Substitutions in a minibinder against a sigma 54 modulation/S30EA-like ribosomal protein

The starting design was an 86-residue minibinder modelled with its strands against the sheet of a sigma 54 modulation/S30EA-like ribosomal protein from Pseudomonadota. All structures and changes in binding were computed, not measured.

Target: MRIKISTDNSMDGSEGLANAIRDLVQNELTNLEDHISSIEVHLSNPVGGTKGETEKHCMLEARLKGQKPTVVTHTALTAEQAAKGAASKMKSSLGSILGKQGDDHQSIRGDLEG

Starting design: SNMYLKFRYNPETGEVKVEFSPGLPATKEFIKRVFKVVIKKLRENGIEVDEKELEIVLAREPGYYMALAREGKRLFFFKIKPEELQ

Predicted complex (target, then binder):
């Protein structure tokens, strides 16, 4: 499972933040990793923060092996919270997709929060 | 599932490249509306981009769209109200 982190210039672009985000996403999706070929994580402050907004936006694109990407978004007060929330949504979305693909019986559990 | 659209649009040639579009229109008309709104928001914030190099991902959320515009390493997020895409 390959994870690519992208942040805008207005965020702390340190390797420390990127590594923390990678770890959060990896941990949240670890039970699905054998099904995932790649994940792109996009993090940014809102453009035009007209109210002095400090909210962070995260968009995840995840590709299941041999399939088109799935996209989720999440907004939170910190980059870590935005990424964790988006990863949790992705876990639920991918779990639902994989369940519909004919796995009616017991599979690896620990993926769905919902 | 969720509704999202990823595309590039060249305003000089009119060329559209759609990568994926589950649940959202992949028509040139809709793409041009999304593109126009994104460019307007960039301009309002004093941000200049090479428009033909933009990659845009639009995701539907309850009550709004979240748009990501990317030019190389630069990322720009916008919330877009549905009425802005009418």
């Amino acid at each position: 499972m390959r994870i690519k982190i992208s942040t805008d210039n207005s965020m702390d672009g340190s390797e420390g933040l990127a590594n923390a985000i990678r770890d959060l996403v990896q941990n949240e999706l670890t039970n699905l990793e054998d099904h995932i070929s790649s994940i792109e994580v996009h993090l940014s402050n809102p453009v035009g923060g007209t109210k002095g907004e400090t909210e962070k936006h995260c968009m995840l694109e995840a590709r299941l092996k041999g399939q088109k990407p799935t996209v989720v978004t999440h907004t939170a007060l910190t980059a870590e919270q935005a990424a964790k929330g988006a990863a949790s949504k992705m876990k639920s979305s991918l779990g639902s997709i994989l369940g519909k693909q004919g796995d009616d019986h017991q599979s690896i559990r620990g993926d769905l929060e919902g | 599932s969720n509704m999202y659209l990823k595309f590039r649009y060249n305003p000089e040639t009119g060329e559209v490249k759609v990568e994926f579009s589950p649940g959202l229109p992949a028509t040139k008309e809709f793409i041009k509306r999304v593109f126009k709104v994104v460019i307007k928001k960039l301009r309002e914030n004093g941000i200049e981009v090479d428009e033909k190099e933009l990659e845009i991902v639009l995701a539907r959320e309850p009550g709004y769209y979240m748009a990501l515009a990317r030019e190389g390493k630069r990322l720009f997020f916008f919330k877009i109200k549905p009425e802005e895409l009418q």

Binder V57, M66, L68, L75 and F77 covered a patch around target H42, H57 and M59. To one side, binder Y4 and F20 lay against target P69 and V71. Polar contacts included hydrogen bonds from binder E61 to target T73 and from binder R70 to target S6. This design was the first baseline.

1. A59V was expected to give a weaker binder. In strand 3, alanine had only grazed target M59, V71 and T73. Valine pressed against M59 and T73, but binder F20 lost target V71, suggesting that the added bulk disturbed neighbouring packing.

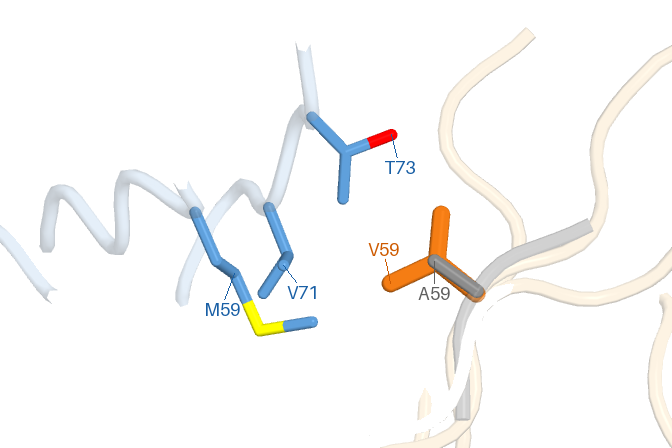
A59V beside target M59, V71 and T73, with the old side chain gray, the new one orange and target residues blue. Each close-up shows one of several predicted models, with close polar atoms joined by dashes; the description keeps to bonds found in a majority of the models.

2. L75S also made for a weaker predicted binder. The strand 5 leucine had rested on target S6, T7 and H42, whereas serine made a backbone hydrogen bond to target S44. That bond apparently could not replace the nonpolar contact.

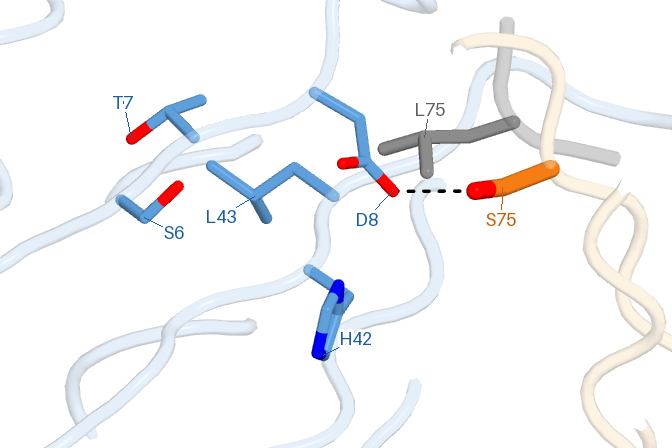
L75S near target S6, T7 and H42.

3. With K6F+A59F, a far weaker binder was expected. The pair removed the strand 1 lysine that formed a salt bridge with target E61 and put a large ring at position 59. The complex could not be modelled reliably, and neither substitution could be blamed alone.

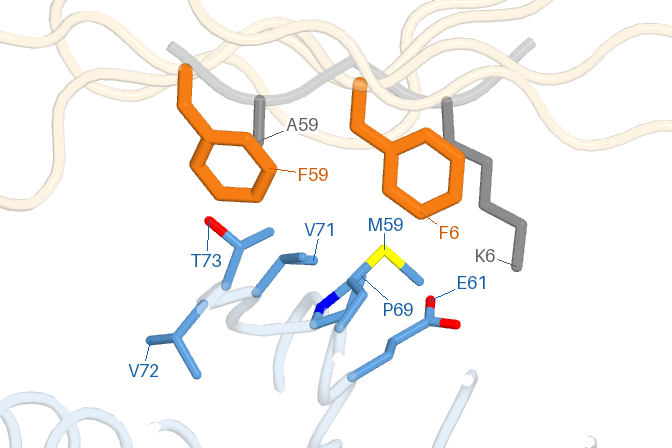
K6F+A59F with target M59, E61, V71 and T73.

4. Y64H+R70Y was predicted to be a weaker binder. Position 64 in strand 4 made no stable target contact with either side chain. Tyrosine at 70 removed a positive charge near target K4 but also lost the hydrogen bond to target S6, which may have mattered more.

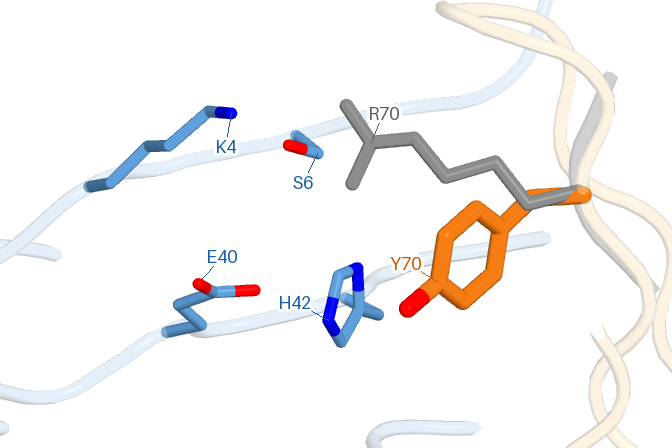
R70Y near target K4, S6, E40 and H42.

5. M66N+R70S yielded a weaker expected binder. The strand 4 methionine had lain against target H57 and T73, and arginine had bonded to target S6. Shorter polar side chains might reach neither site, but the placement was too uncertain to tell.

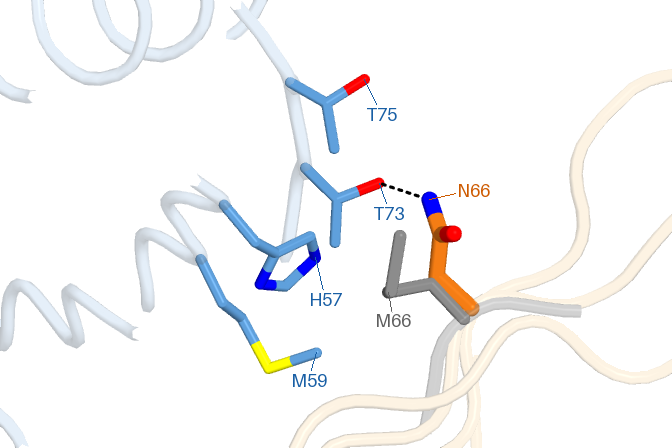
M66N beside target H57, M59 and T73.

6. F77E+K79F was expected to be a much weaker binder. In strand 5, F77 had contacted target H42, L43, S44, H57 and M59, while K79 had brushed target E55 and H57. No dependable arrangement emerged. Burying a charge in place of the ring was plausibly costly, although its effect was not isolated.

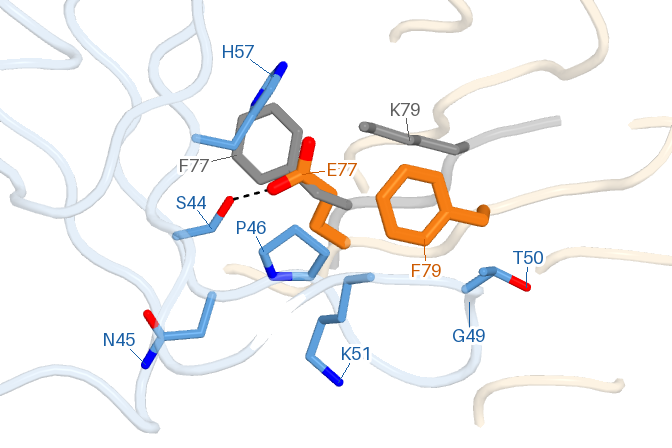
F77E+K79F with target S44, N45, P46 and H57.

7. R70K was expected to make a stronger binder and became the baseline. Lysine in strand 4 remained near the like charge of target K4, while the hydrogen bond to target S6 disappeared, as did a backbone bond between binder F77 and target V47. These contacts did not explain the gain.

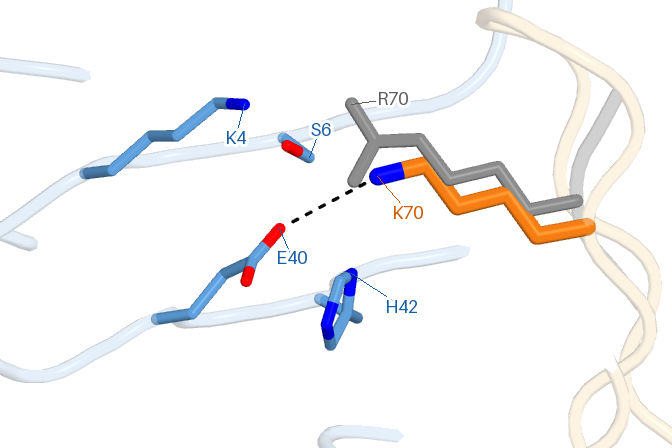
R70K near target K4, S6, E40 and H42.

8. L68V produced a far weaker predicted binder. Leucine had spanned target H42 and M59 from strand 4, but valine reached only M59, and binder L75 lost target S6. The shorter side chain probably left this central site underfilled.

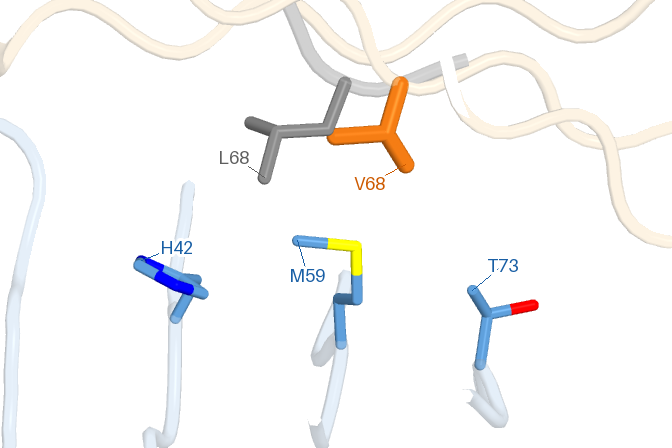
L68V beside target H42, M59 and T73.

9. F20Y+F30Y left expected binding about the same and was not kept. The strand 2 tyrosine retained phenylalanine's contacts with target E61, P69 and V71 and added a hydrogen bond to that glutamate. Position 30 in helix 1 had no lasting target contact before or after.

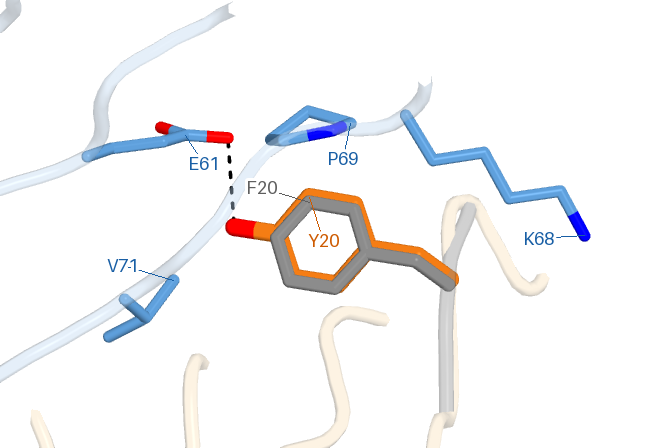
F20Y with target E61, K68, P69 and V71.

10. A59V, now alongside K70, was again expected to be a weaker binder. Valine made closer contact than alanine with target M59 and T73, and this time binder V57 lost target V71. In both backgrounds, filling this space seemed to cost a neighbour its contact.

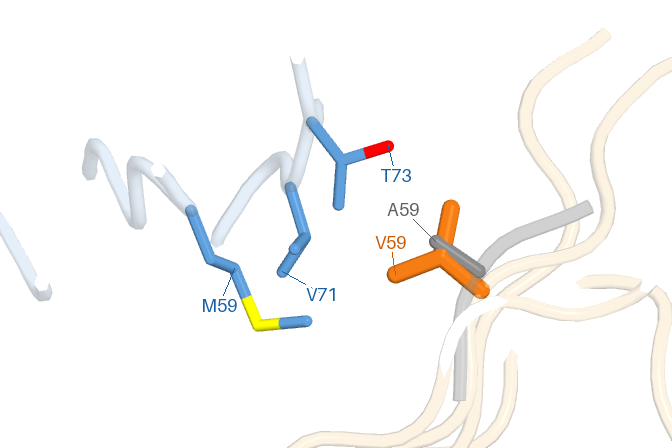
A59V beside target M59, V71 and T73.

11. For F20Y+V57I, the prediction was a stronger binder, and both substitutions joined K70 in the baseline. Y20 again hydrogen-bonded to target E61. In strand 3, isoleucine lay against target M59 and E61, where valine had met M59 and V71. Because F20Y had brought no gain in candidate 9, the larger aliphatic side chain probably contributed, alone or together with the tyrosine.

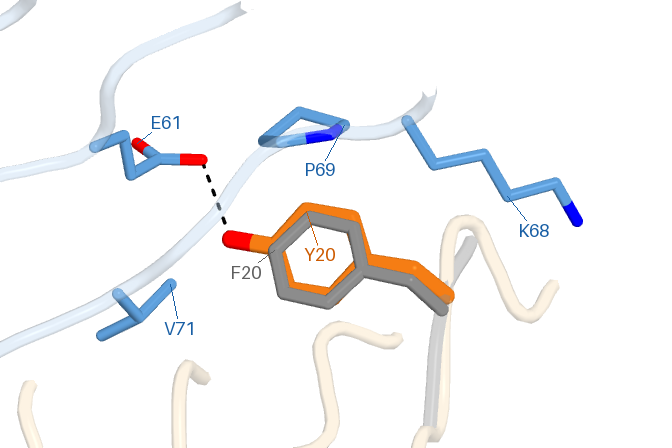
F20Y near target E61, K68, P69 and V71.

12. N45D was expected to bind about as well as the baseline and was not carried forward. This helix 1 position lost its contact with target V47, as did binder F76 and F78, suggesting that contact with that target loop mattered little. Binder E61 still touched target T73, though without its hydrogen bond.

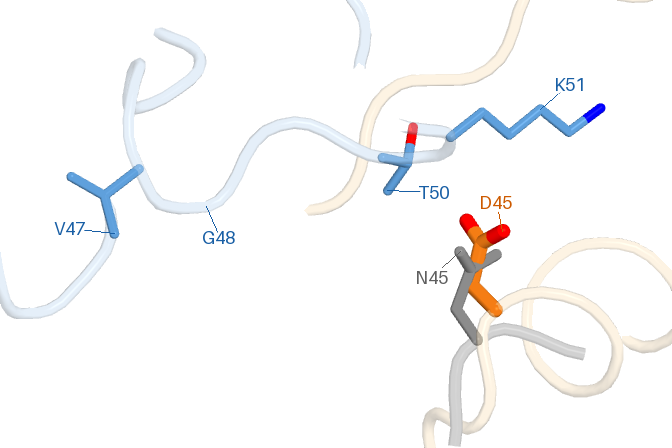
N45D with target V47, G48, T50 and K51.

13. I47F+L68F gave a far weaker predicted binder. Binder loop position 47 only skimmed target V47 in either form. F68 kept leucine's contacts with target H42 and M59, but binder L75 lost target H42 and binder I57 lost target E61. The ring may have crowded its neighbours, though it was not tested alone.

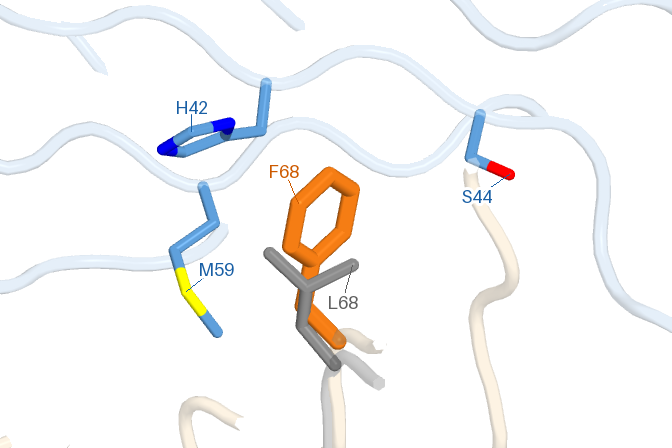
L68F beside target H42, S44 and M59.

14. With I57V+L75V, the design was expected to be a much weaker binder. V57 kept target M59 but lost target E61. V75 exchanged leucine's contacts with target S6, T7 and H42 for a backbone hydrogen bond to target S44, and binder K70 lost a salt bridge that the baseline made with target E40. Shortening both side chains probably loosened separate parts of the interface.

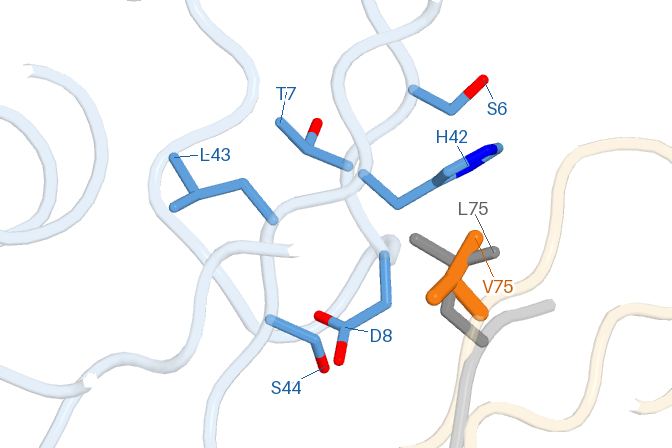
L75V near target S6, T7, H42 and S44.

15. Binder E61G was predicted to be a far weaker binder. Glutamate had hydrogen-bonded to target T73, whereas glycine made no persistent contact. Since candidate 12 had tolerated losing that bond, the cost may have come from removing the whole side chain or from glycine's flexibility within strand 3.

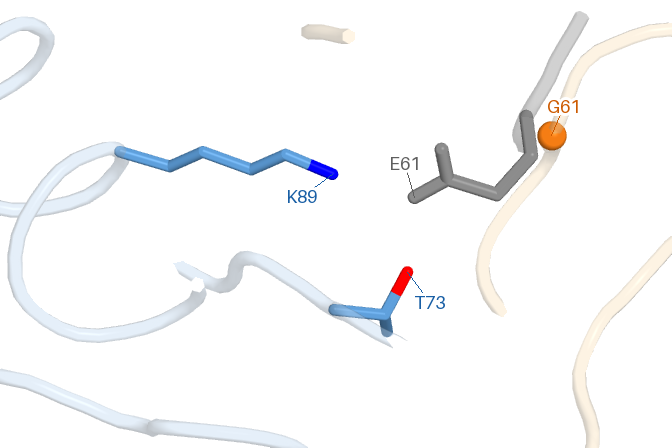
Binder E61G with target T73 and K89.

16. N10D+E19P resulted in a weaker expected binder. Position 10 stayed clear of the target, and position 19 lost only a glancing contact with target K68. However, binder Y20 and K6 lost packing against target V71 and E61, respectively. Proline, which lacks a backbone amide hydrogen, may have distorted strand 2.

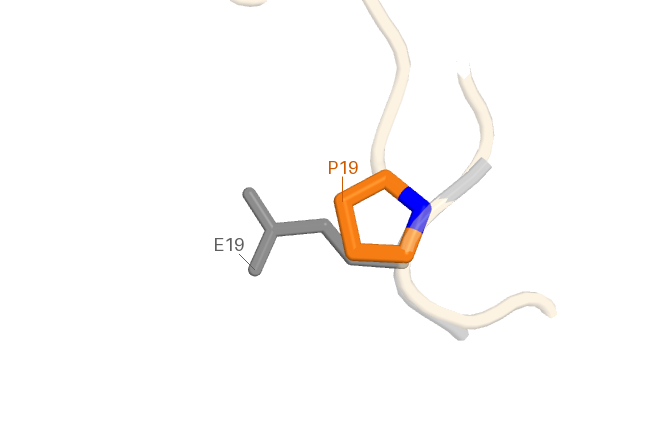
E19P, with no target residue close enough to be drawn.

17. Y20E was expected to be a weaker binder. Glutamate kept the contact with target P69 but lost target V71 and the hydrogen bond to target E61. The site apparently suited an aromatic ring better than a negative charge near another glutamate.

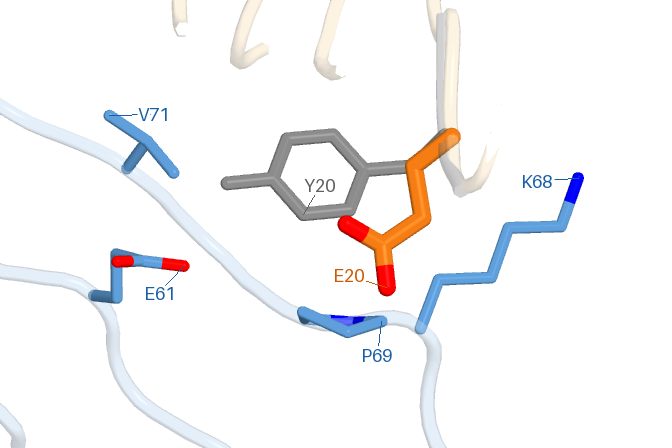
Y20E beside target E61, K68, P69 and V71.

18. R43K made no appreciable difference to predicted binding and was not retained. The exchange preserved the charge at a helix 1 position where neither side chain consistently met the target.

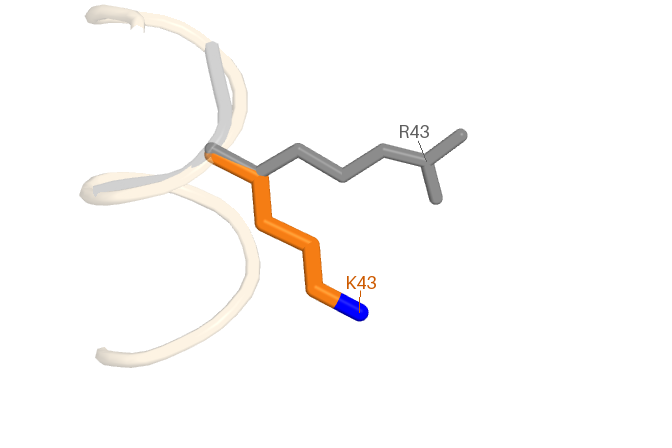
R43K, with no target residue near enough to show.

19. L75V on its own was expected to give a weaker binder. Valine contacted target S44 in place of S6, T7 and H42, and binder K70 again lost its salt bridge with target E40. The decline was smaller than in candidate 14, implying that I57V had added to that loss.

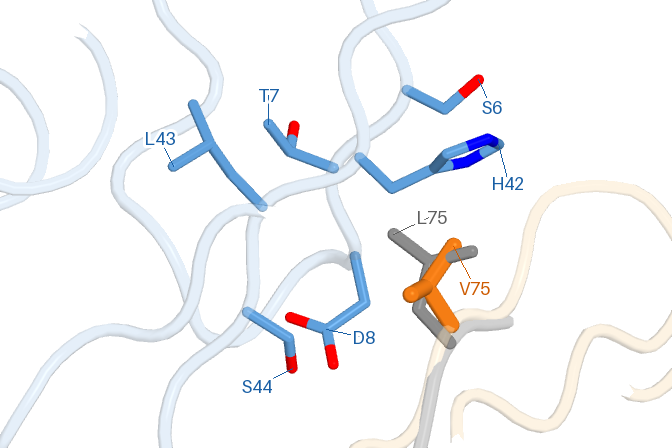
L75V with target S6, T7, H42 and S44.

The best design was candidate 11, which carried F20Y+V57I+R70K. Its interface was modelled with confidence, and it was expected to be a far stronger binder than the starting design.

Final design: SNMYLKFRYNPETGEVKVEYSPGLPATKEFIKRVFKVVIKKLRENGIEVDEKELEIILAREPGYYMALAKEGKRLFFFKIKPEELQ

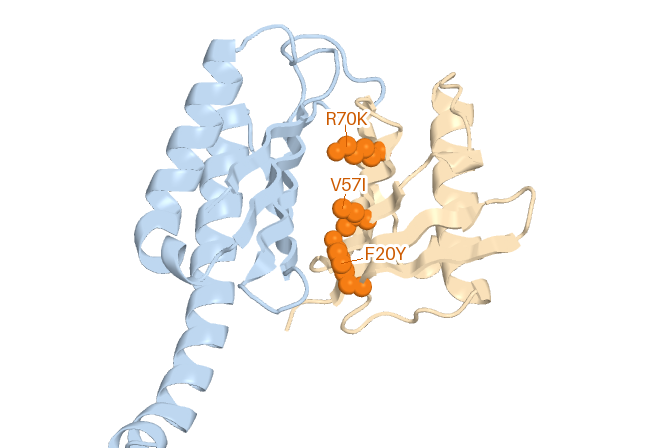
The final complex, with the target pale blue, the binder pale orange and the side chains changed by F20Y+V57I+R70K as orange spheres.

The predictions favored closely fitted nonpolar side chains over target H42, H57 and M59. On the binder, these were isoleucine at 57, leucine at 68 and 75, and a small alanine at 59, with M66 and F77 supported by their contacts and by paired substitutions. An aromatic ring at binder position 20 suited target P69 and V71. Around this core, the favored design had binder E61 against target T73, binder K6 paired with target E61, and lysine at 70, which in the final model reached target S6 and E40.

The predictions went against shortening either leucine, enlarging A59, and placing glutamate at 20 or glycine at 61. Pairs containing proline at 19, phenylalanine at 68 or glutamate at 77 also fared poorly. A new contact or hydrogen bond was generally not enough when it came at the expense of packing across the target's sheet.